Minibinder variants against a Desulfovibrionaceae SAM-dependent methyltransferase

The target is a class I SAM-dependent methyltransferase from Desulfovibrionaceae, and the starting design is an 89-residue minibinder made mostly of helices. The structures below are models, and each effect was worked out by computation from how the modelled interface scored; nothing here was measured at the bench.

Target sequence: MLIRYVPGAIGFEAGLRRAARAALYLPTACRMAADPCYPWINAGAVRFLSRTLNRRMTGFEWGGGRSTAFLASRVLHLVSVEHSPKWRRRTLALLARHCLANVDCHFLPPGDAPGRPEARPETWRRMGHVHRKPEYAAYSDAILAYPEESFDFVAIDGRARVECAFNAASRLRPGGFLLLDNSEWEKYAPIFAAFSDWGRCDFENGVWRTSLLFKPDAPSG
Starting design: MKILILIAEIILALPPPLRDQLLPVFVDFVKNSDPSSPKALRDFADKSDAVFESNGIDPANPNAPIDYPKGVDPNDEETKKKYREIFGL

Here is the predicted structure of the unmutated complex.
């Protein structure tokens, strides 16, 4: 159900600002309707990815869908992890339709499958973090199967996002970036606390926020 | 049809400068194109962005300043050029 503004009930100026913010979705909604591969993230993040991604990059994502095809068409190789059978089917259909063969798709639904707790990076200990969604341990730990500094970027748009982000830090190359969708949710605050010394760029369209976190370059010497 | 009515309601609720500029763009989109066409949808999206930008609102620009990663020299001219190109500045 859409909440409609009502002049005089909430304050006329507040209602106008809410309506103006909602209008910022119109270009994104139209581009999504026009292109099934246009990612459901903020337009500024789409622009950044369009200008930054290249065929020499390797990426990792949690949360398949539109983004999988978008990313795969622009990079050398993509690892994509999905927990939902519905989104797995949709993702595979998009990849097939667009003849995209450079994606390693992993289906890791919630359950009793063990994670990789011994491989979890120091971030977990530094933050005093215990897995908040243990049924997603295999899902969030999936990136730990890869060597350190394996990826130019990591996109986080699935489940257990704090745990995903904490794991992703060690697998990002120096100067790489982490993309976090729905970054405005309070439960993701530990991510920003853990990486407060990383560069940050936020995109907001009046409904939700997408954030980029930039891993520092390697120290010289 | 129902989505077009919702878009119209959103536009009509905007402050007058934005409403007066977006409404003709929306009317042209509905009357003079096929609203289900990918080309028409992209064209409307581009024209809507232009209206927001002309009013000092860029929905694709960051809400926060560009924050360079640690170790990057923000005064290096090649670095500045790179980030301006990446973010469309």
């Amino acid at each position: 159900m859409l909440i409609r503004y009502v002049p005089g009930a909430i304050g006329f100026e507040a209602g106008l600002r809410r309506a103006a913010r909602a209008a910022l979705y119109l270009p994104t909604a139209c581009r999504m309707a026009a292109d099934p591969c246009y990612p459901w993230i903020n337009a500024g993040a789409v622009r950044f990815l369009s200008r930054t991604l290249n065929r020499r990059m390797t990426g990792f994502e949690w949360g398949g869908g539109r983004s999988t095809a978008f990313l795969a068409s622009r990079v050398l190789h993509l690892v994509s992890v999905e927990h939902s059978p519905k989104w797995r089917r949709r993702t595979l259909a998009l990849l097939a339709r667009h003849c995209l063969a450079n994606v390693d798709c992993h289906f890791l639904p919630p359950g009793d499958a063990p994670g990789r707790p011994e491989a979890r990076p120091e971030t977990w200990r530094r933050m005093g973090h215990v897995h908040r969604k243990p049924e997603y341990a295999a899902y969030s730990d999936a990136i730990l199967a890869y060597p350190e500094e394996s990826f130019d970027f990591v996109a986080i748009d699935g489940r257990a996002r704090v745990e995903c982000a904490f794991n992703a830090a060690s697998r990002l190359r120096p100067g790489g970036f982490l993309l976090l969708d729905n970054s405005e949710w309070e439960k993701y605050a530990p991510i920003f606390a853990a990486f407060s010394d990383w560069g940050r760029c936020d995109f907001e369209n009046g409904v939700w926020r997408t954030s980029l976190l930039f891993k520092p370059d390697a120290p010289s010497g | 049809m129902k989505i077009l009515i919702l878009i119209a309601e959103i536009i009509l609720a905007l402050p007058p400068p934005l409403r007066d500029q977006l409404l003709p763009v929306f009317v042209d989109f509905v009357k003079n194109s096929d609203p289900s066409s990918p080309k028409a949808l992209r064209d409307f999206a581009d024209k809507s962005d232009a209206v927001f930008e002309s009013n000092g609102i860029d929905p694709a620009n960051p809400n926060a300043p560009i924050d360079y990663p640690k170790g990057v020299d923000p005064n290096d001219e090649e670095t500045k050029k790179k980030y301006r190109e990446i973010f469309g500045l």

The starting design sat across two neighbouring surfaces of the target. The first was a greasy helical face. Here Ile7, Ile10 and Leu14 of the binder covered target residues Ala20, Ala22, Ala23 and Leu26, while Leu41 and Phe44 sat over Cys30, Ala33 and Ala34. At the edge of this patch, binder Asp46 and Asp49 formed salt bridges with target Arg31. The second surface was the exposed strand running from Gly199 to Glu204. Binder Asn63 hydrogen-bonded to Asp202 and Glu204 there, and Phe87 lay against Phe48, Cys201 and Phe203. Each variant below was built on the current lead, which at first was this design.

The first variant was A13M/L14G. Ala13, on the first helix, only grazed target Leu16 and Ala19, while Leu14, just after it, was buried against Ala20 and Ala23. The predicted effect was negative, and the lead was unchanged. The model could not place this variant reliably, so its new contacts are unknown. Glycine has no side chain to fill the space Leu14 had occupied, which may be part of the reason, though the larger Met13 changed at the same time.

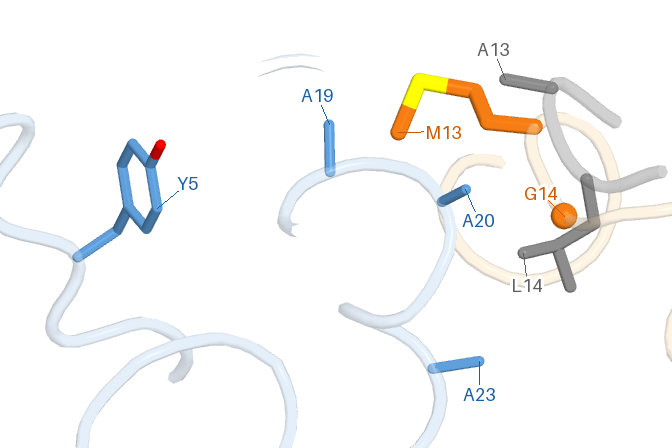
Close-up of L14G and A13M, with the old side chains in gray, the new ones in orange and target residues Tyr5, Ala19, Ala20 and Ala23 in blue. Dashes in these pictures mark polar contacts in a single prediction; some don't hold up in repeat predictions, and the text doesn't count them.

Next came I7L/L14F/I86L. Ile7 lay against target Leu26, Leu14 against Ala20 and Ala23, and Ile86, on the last helix, against Phe48. Again the predicted effect was negative, and the lead stayed put. No trustworthy placement came out of the modelling. Phenylalanine is bulkier than leucine and may have been too large beside the two alanines, but three swaps were made together and none can be singled out.

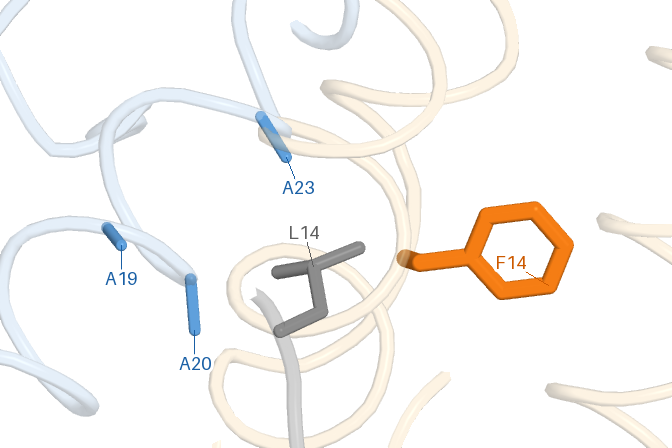
Close-up of L14F, with the variant laid onto the earlier design's pose and target residues Ala19, Ala20 and Ala23 shown.

N63F/D67Y changed two positions facing the target's strand. Asn63 made a backbone-to-backbone hydrogen bond with Asp202 and another hydrogen bond to Glu204. Asp67 just brushed Arg200. The predicted effect was strongly positive, and this variant became the current lead, carrying Phe63 and Tyr67 forward. The binder shifted on the target. Phe63 gave up the polar contacts and settled against Ile10, Leu24 and Glu204, while Tyr67 lay on Arg200 and paired with it backbone to backbone. A likely reason is that a large aromatic ring suits the greasy side chains of Ile10 and Leu24 better than a polar asparagine does. The share owed to each swap is not known.

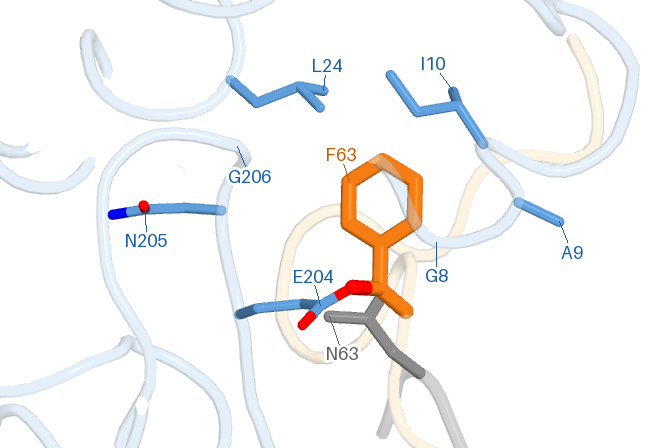
Close-up of N63F, with target residues Gly8, Ala9, Ile10, Leu24, Glu204, Asn205 and Gly206 shown.

R42L/E53Y altered the third helix. Arg42 made only slight contact with target Ala34, and Glu53 had no lasting contact at all. The predicted effect was negative, so neither swap was kept. This happened even though both new residues found partners: Leu42 rested on Arg31 and Ala34, and Tyr53 hydrogen-bonded to Arg47. The contacts do not explain the loss.

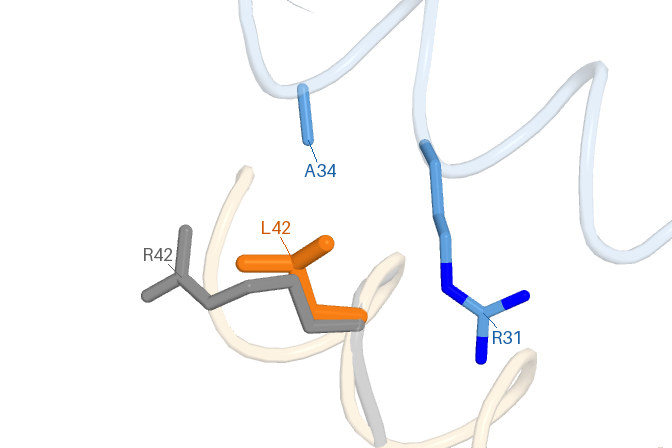
Close-up of R42L, with target residues Arg31 and Ala34 shown.

In L41G/K70H, the first position was central and the second peripheral. Leu41 was packed among target Cys30, Ala33 and Ala34; Lys70, in a loop, barely reached Asp197. The predicted effect was strongly negative, and the lead held. The variant had no dependable modelled position. Removing the whole side chain of Leu41 probably left a hole in the greasy helical patch, although K70H was present too.

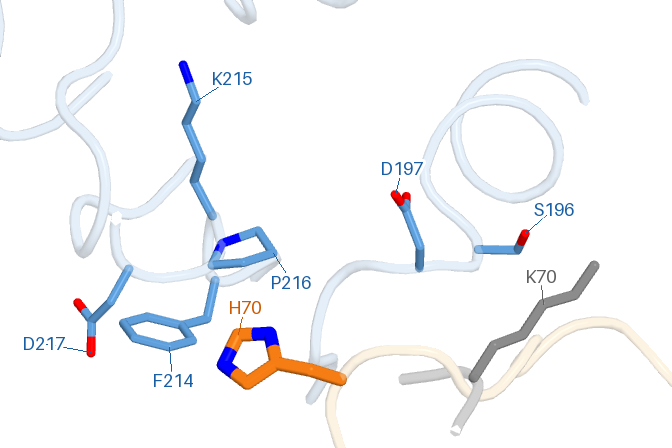
Close-up of K70H, with the variant laid onto the earlier design's pose and target residues Ser196, Asp197, Phe214, Lys215, Pro216 and Asp217 shown.

D49T/K70Y returned to the loop position and paired it with an acidic residue on the third helix. Asp49 touched Pro27 and formed a salt bridge with target Arg31, while Lys70 still only skimmed Asp197. The predicted effect was neutral, and the lead was not replaced. Thr49 kept a hydrogen bond to Arg31 in place of the charged pair, and Tyr70 made light contact with Ser196 and Asp197. Binder Asp46 also pairs with Arg31, which may be why losing one acid cost little here.

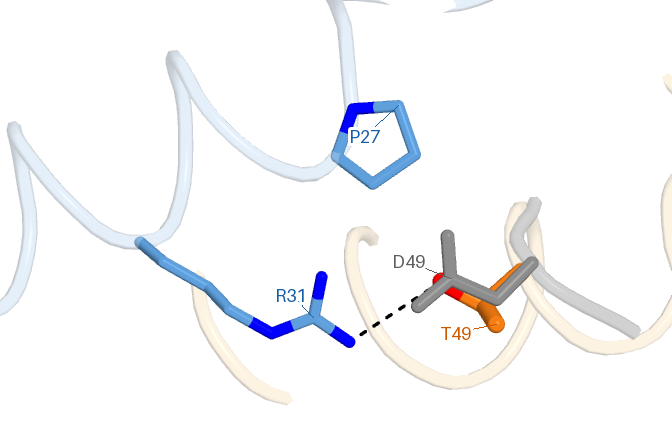
Close-up of D49T, with target residues Pro27 and Arg31 shown.

N61I/P62D/F63Q rewrote three neighbouring loop residues. Asn61 lay on target Phe203, Pro62 on Leu24, and Phe63 on Ile10, Leu24 and Glu204. The predicted effect was strongly negative. The pose moved, Gln63 made only faint contact with Arg47 and Phe203, and Asp62 ended up against Asn205. Nearby, Asp58 lost its salt bridge with Arg47, and Ala60 lost its backbone pairing with Gly44. Polar side chains at 62 and 63 probably fit poorly near Leu24, but the three swaps cannot be separated.

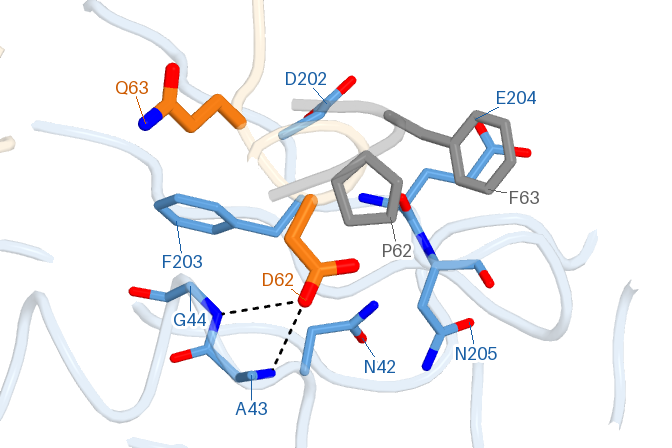
Close-up of F63Q and P62D, with the old binder laid onto the new pose and target residues Asn42, Ala43, Gly44, Asp202, Phe203, Glu204 and Asn205 shown.

F63M/I66V/G88L tried a flexible greasy side chain at 63. Phe63 had the contacts just described, Ile66 lightly touched Arg200 and Cys201, and Gly88 used its backbone to hydrogen-bond to Arg51. The predicted effect was negative, and all three original residues stayed in the lead. Met63 only grazed Asp202 and Glu204, while Val66 and Leu88 had no steady contact. Met63 lacks the flat ring of phenylalanine, which may matter, but the lost hydrogen bond at 88 is an equally plausible cause.

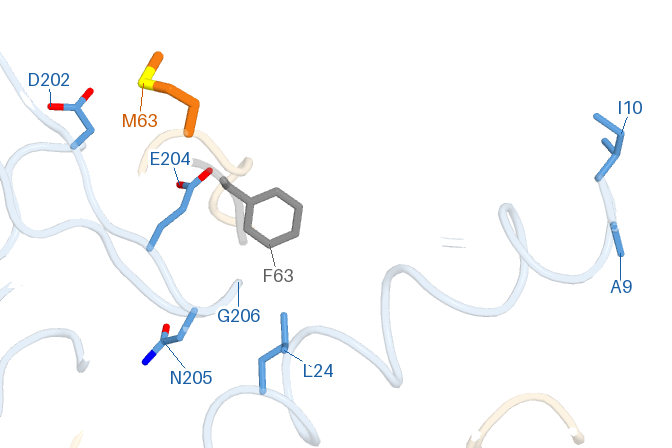
Close-up of F63M, with target residues Ala9, Ile10, Leu24, Asp202, Glu204, Asn205 and Gly206 shown.

A60D/N61V worked on the same loop. Ala60 sat on target Ala43 and paired backbone to backbone with Gly44, and Asn61 lay on Phe203. The predicted effect was negative. Asp60 did gain a salt bridge with Arg47, but Asp58 lost its own with that same arginine, so the new charge may have replaced a good contact instead of adding one. Val61 scarcely touched Leu24.

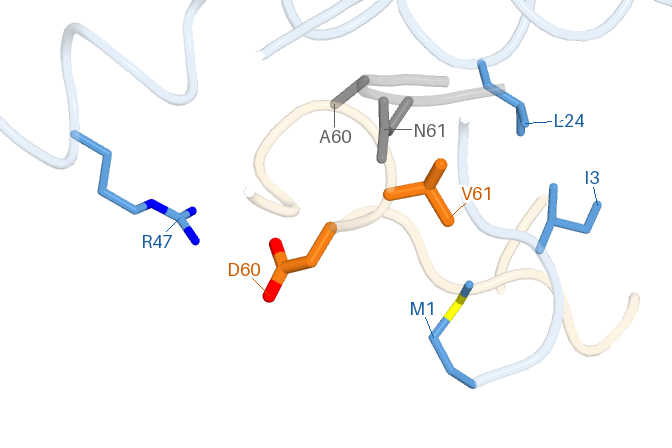
Close-up of N61V and A60D, with the old binder laid onto the new pose and target residues Met1, Ile3, Leu24 and Arg47 shown.

A13G/N61D/F87L reached from the first helix to the last. Ala13 brushed Ala19, Asn61 lay on Phe203, and Phe87 was packed against target Arg200, Cys201 and Leu212. The predicted effect was negative, leaving the lead in place. The pose shifted, Asp61 kept only a trace of contact with Phe203, and both Gly13 and Leu87 had none that lasted. The smaller, non-aromatic Leu87 probably could not span the pocket Phe87 had filled, though the other swaps may have contributed.

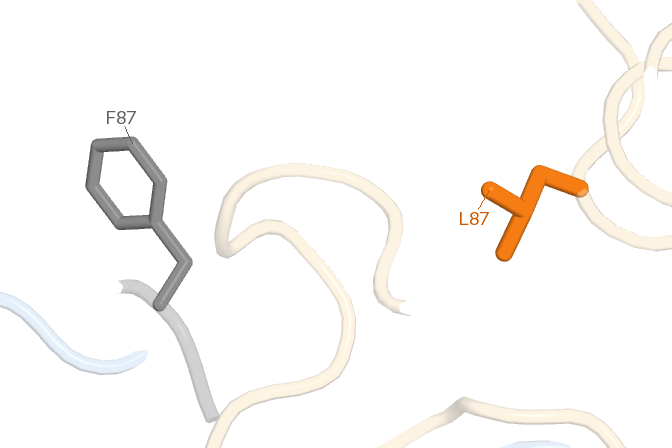
Close-up of F87L, with the old binder laid onto the new pose and no target residue close enough to be drawn.

L41V/F63A/A64R changed two well-buried residues and one at the rim. Leu41 was packed on Cys30, Ala33 and Ala34, Phe63 on Ile10, Leu24 and Glu204, and Ala64 made slight contact with Cys201 and Asp202. The predicted effect was strongly negative. No reliable pose emerged. Val41 and Ala63 are both smaller than the residues they replaced, so lost greasy contact is the likeliest explanation.

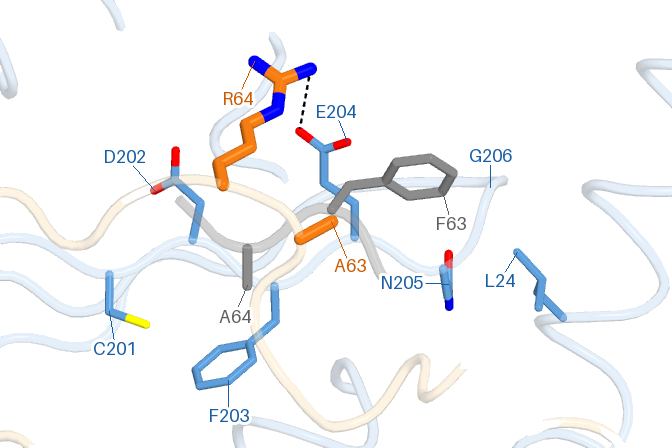
Close-up of F63A and A64R, with target residues Leu24, Cys201, Asp202, Phe203, Glu204, Asn205 and Gly206 shown.

In N55L/F63L/F87I, two aromatic residues gave way to branched greasy ones. Asn55 had no steady contact, while Phe63 and Phe87 held the positions already described. The predicted effect was strongly negative, and the lead was kept. Leu63 stayed on Glu204 but lost Ile10 and Leu24, and Ile87 touched Cys201 and Phe214. Even a new salt bridge between binder Lys82 and target Asp217 did not make up for this. Greasiness alone seems not to replace the broad rings at these two positions.

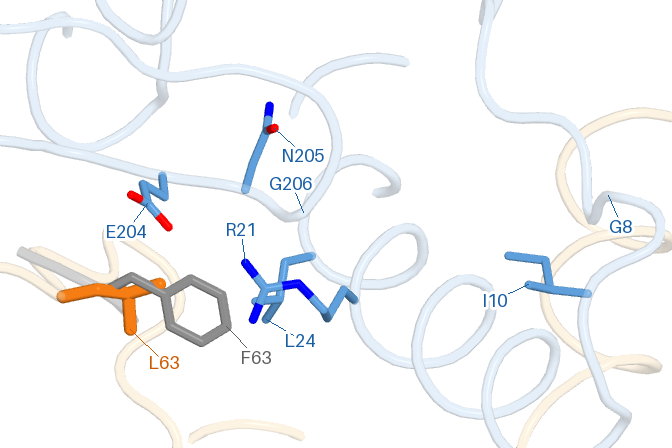
Close-up of F63L, with target residues Gly8, Ile10, Arg21, Leu24, Glu204, Asn205 and Gly206 shown.

I7F/F63Y/P69L kept position 63 aromatic. Ile7 lay on Leu26, Phe63 on Ile10, Leu24 and Glu204, and Pro69 on Gly199. The predicted effect was strongly negative. The variant could not be placed with confidence, so the cause stays open. Tyrosine adds a polar hydroxyl to the ring, which may be unwelcome near Ile10 and Leu24, but Phe7 and Leu69 are also suspects.

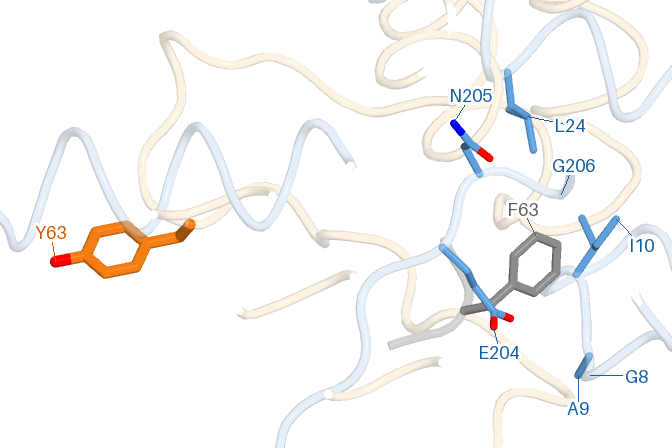
Close-up of F63Y, with the variant laid onto the earlier design's pose and target residues Gly8, Ala9, Ile10, Leu24, Glu204, Asn205 and Gly206 shown.

I57M/I66M put methionine at two lightly used positions. Ile57 just reached Leu24, and Ile66 grazed Arg200 and Cys201. The predicted effect was negative. Met57 did pack on Leu24, but the pose moved, Met66 had no lasting contact, and the neighbouring loop lost Ala60's contacts with Ala43 and Gly44 and Asn61's with Phe203. Those losses probably outweighed the gain.

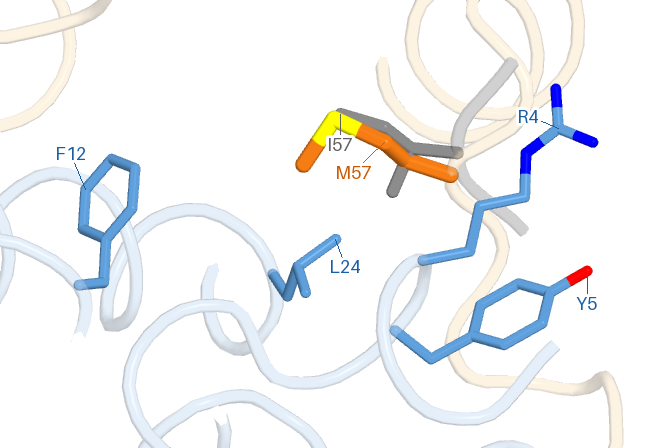
Close-up of I57M, with target residues Arg4, Tyr5, Phe12 and Leu24 shown.

L12S/S48M/P65K touched three separate places. Leu12 had no steady contact, Ser48 grazed target Pro27, and Pro65 paired backbone to backbone with Asp202. The predicted effect was positive, and the variant became the current lead with Ser12, Met48 and Lys65 carried forward. Met48 now packed on Leu26 and Pro27, Lys65 kept the backbone pairing, and Lys70 gained one with Ser196. The longer, greasy Met48 is a likely contributor, but the three swaps were not tested apart.

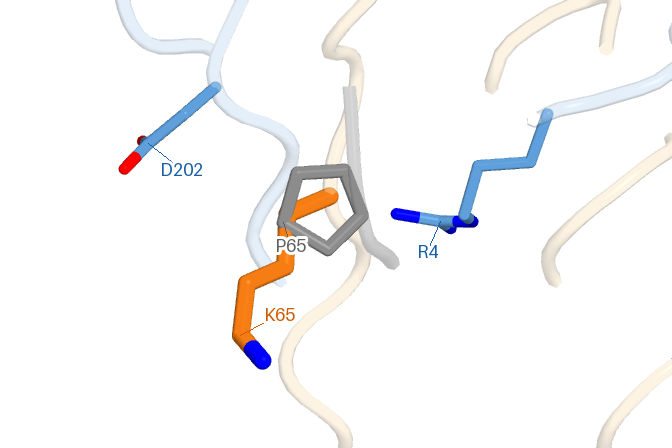
Close-up of P65K, with target residues Arg4 and Asp202 shown.

I5E/D49M/K65E was built on that new lead. Ile5 had no steady contact, Asp49 touched Pro27 and formed its salt bridge with Arg31, and Lys65 paired through its backbone with Asp202. The predicted effect was strongly negative. Met49 kept Pro27 but lost the salt bridge, and Glu65 kept the backbone pairing. Placing a negative charge beside Asp202 is one probable cost; how much each swap contributed is unknown.

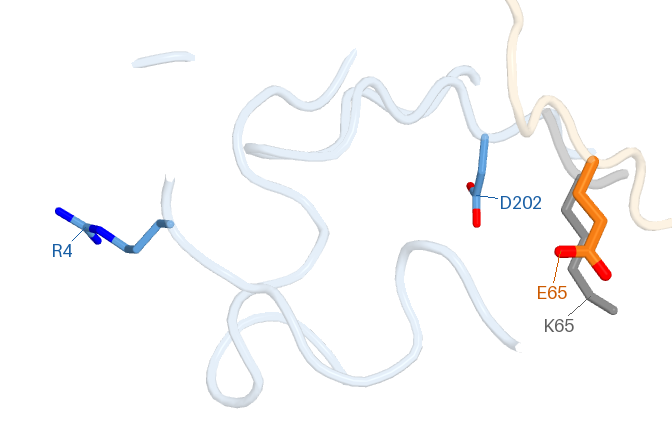
Close-up of K65E, with target residues Arg4 and Asp202 shown.

Finally, A60D/P62K returned to the loop. Ala60 packed on Ala43 and Arg47 and paired backbone to backbone with Gly44, while Pro62 barely met Leu24 and Glu204. The predicted effect was negative. Asp60 formed a salt bridge with Arg47 and a side-chain hydrogen bond to the backbone of Gly44, but Asp58 again lost its salt bridge with Arg47, and Lys62 found no steady contact. As before, one acid seems to have displaced another.

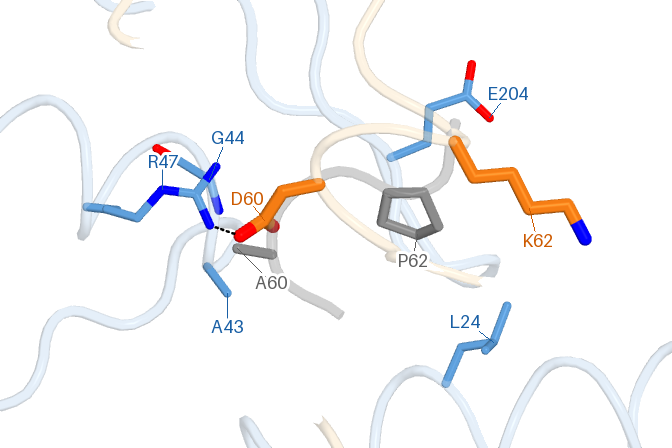
Close-up of A60D and P62K, with target residues Leu24, Ala43, Gly44, Arg47 and Glu204 shown.

The best design overall was therefore the starting sequence with N63F/D67Y and L12S/S48M/P65K, and its predicted effect relative to the start was strongly positive.

Final design: MKILILIAEIISALPPPLRDQLLPVFVDFVKNSDPSSPKALRDFADKMDAVFESNGIDPANPFAKIYYPKGVDPNDEETKKKYREIFGL

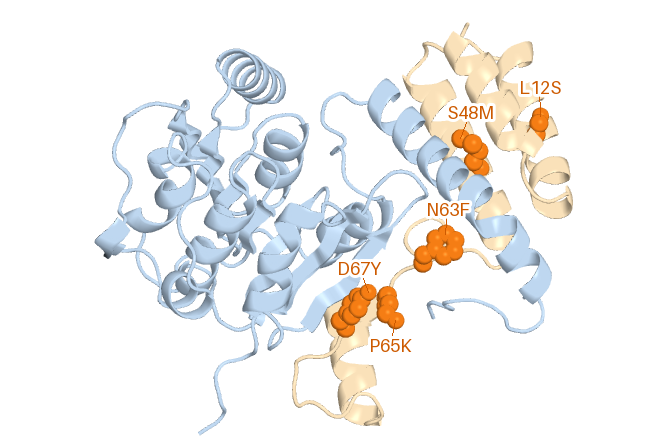
The whole final complex, with the target in pale blue, the binder in pale orange and the side chains that differ from the start as orange spheres.

The predictions favor a binder that covers the target's helical face with greasy side chains of the right size. Leu41 belongs over Cys30, Ala33 and Ala34, and both smaller replacements came with large losses. Leu14 sits beside Ala20 and Ala23, where neither glycine nor phenylalanine helped. Ile7, Ile10 and Met48 complete this patch around Leu26. At its edge, target Arg31 wants an acid: Asp46 and Asp49 supply two, and threonine at 49 was tolerated in one combination.

Position 63 favors phenylalanine, near Leu24. Glutamine, methionine, alanine, leucine and tyrosine all appeared in losing variants, though always with other swaps. Phe87 likewise looks best left aromatic, over Cys201 and Leu212. Along the strand, Tyr67 and residue 65 pair by backbone with Arg200 and Asp202, and lysine at 65 is a safer choice than glutamate beside that aspartate. In the loop, Ala60 should stay small, leaving Arg47 to Asp58. What to avoid is shrinking the buried greasy residues, adding acids near Asp202, or crowding a second acid onto Arg47. Since most swaps were tested in groups, these remain leanings and not rules.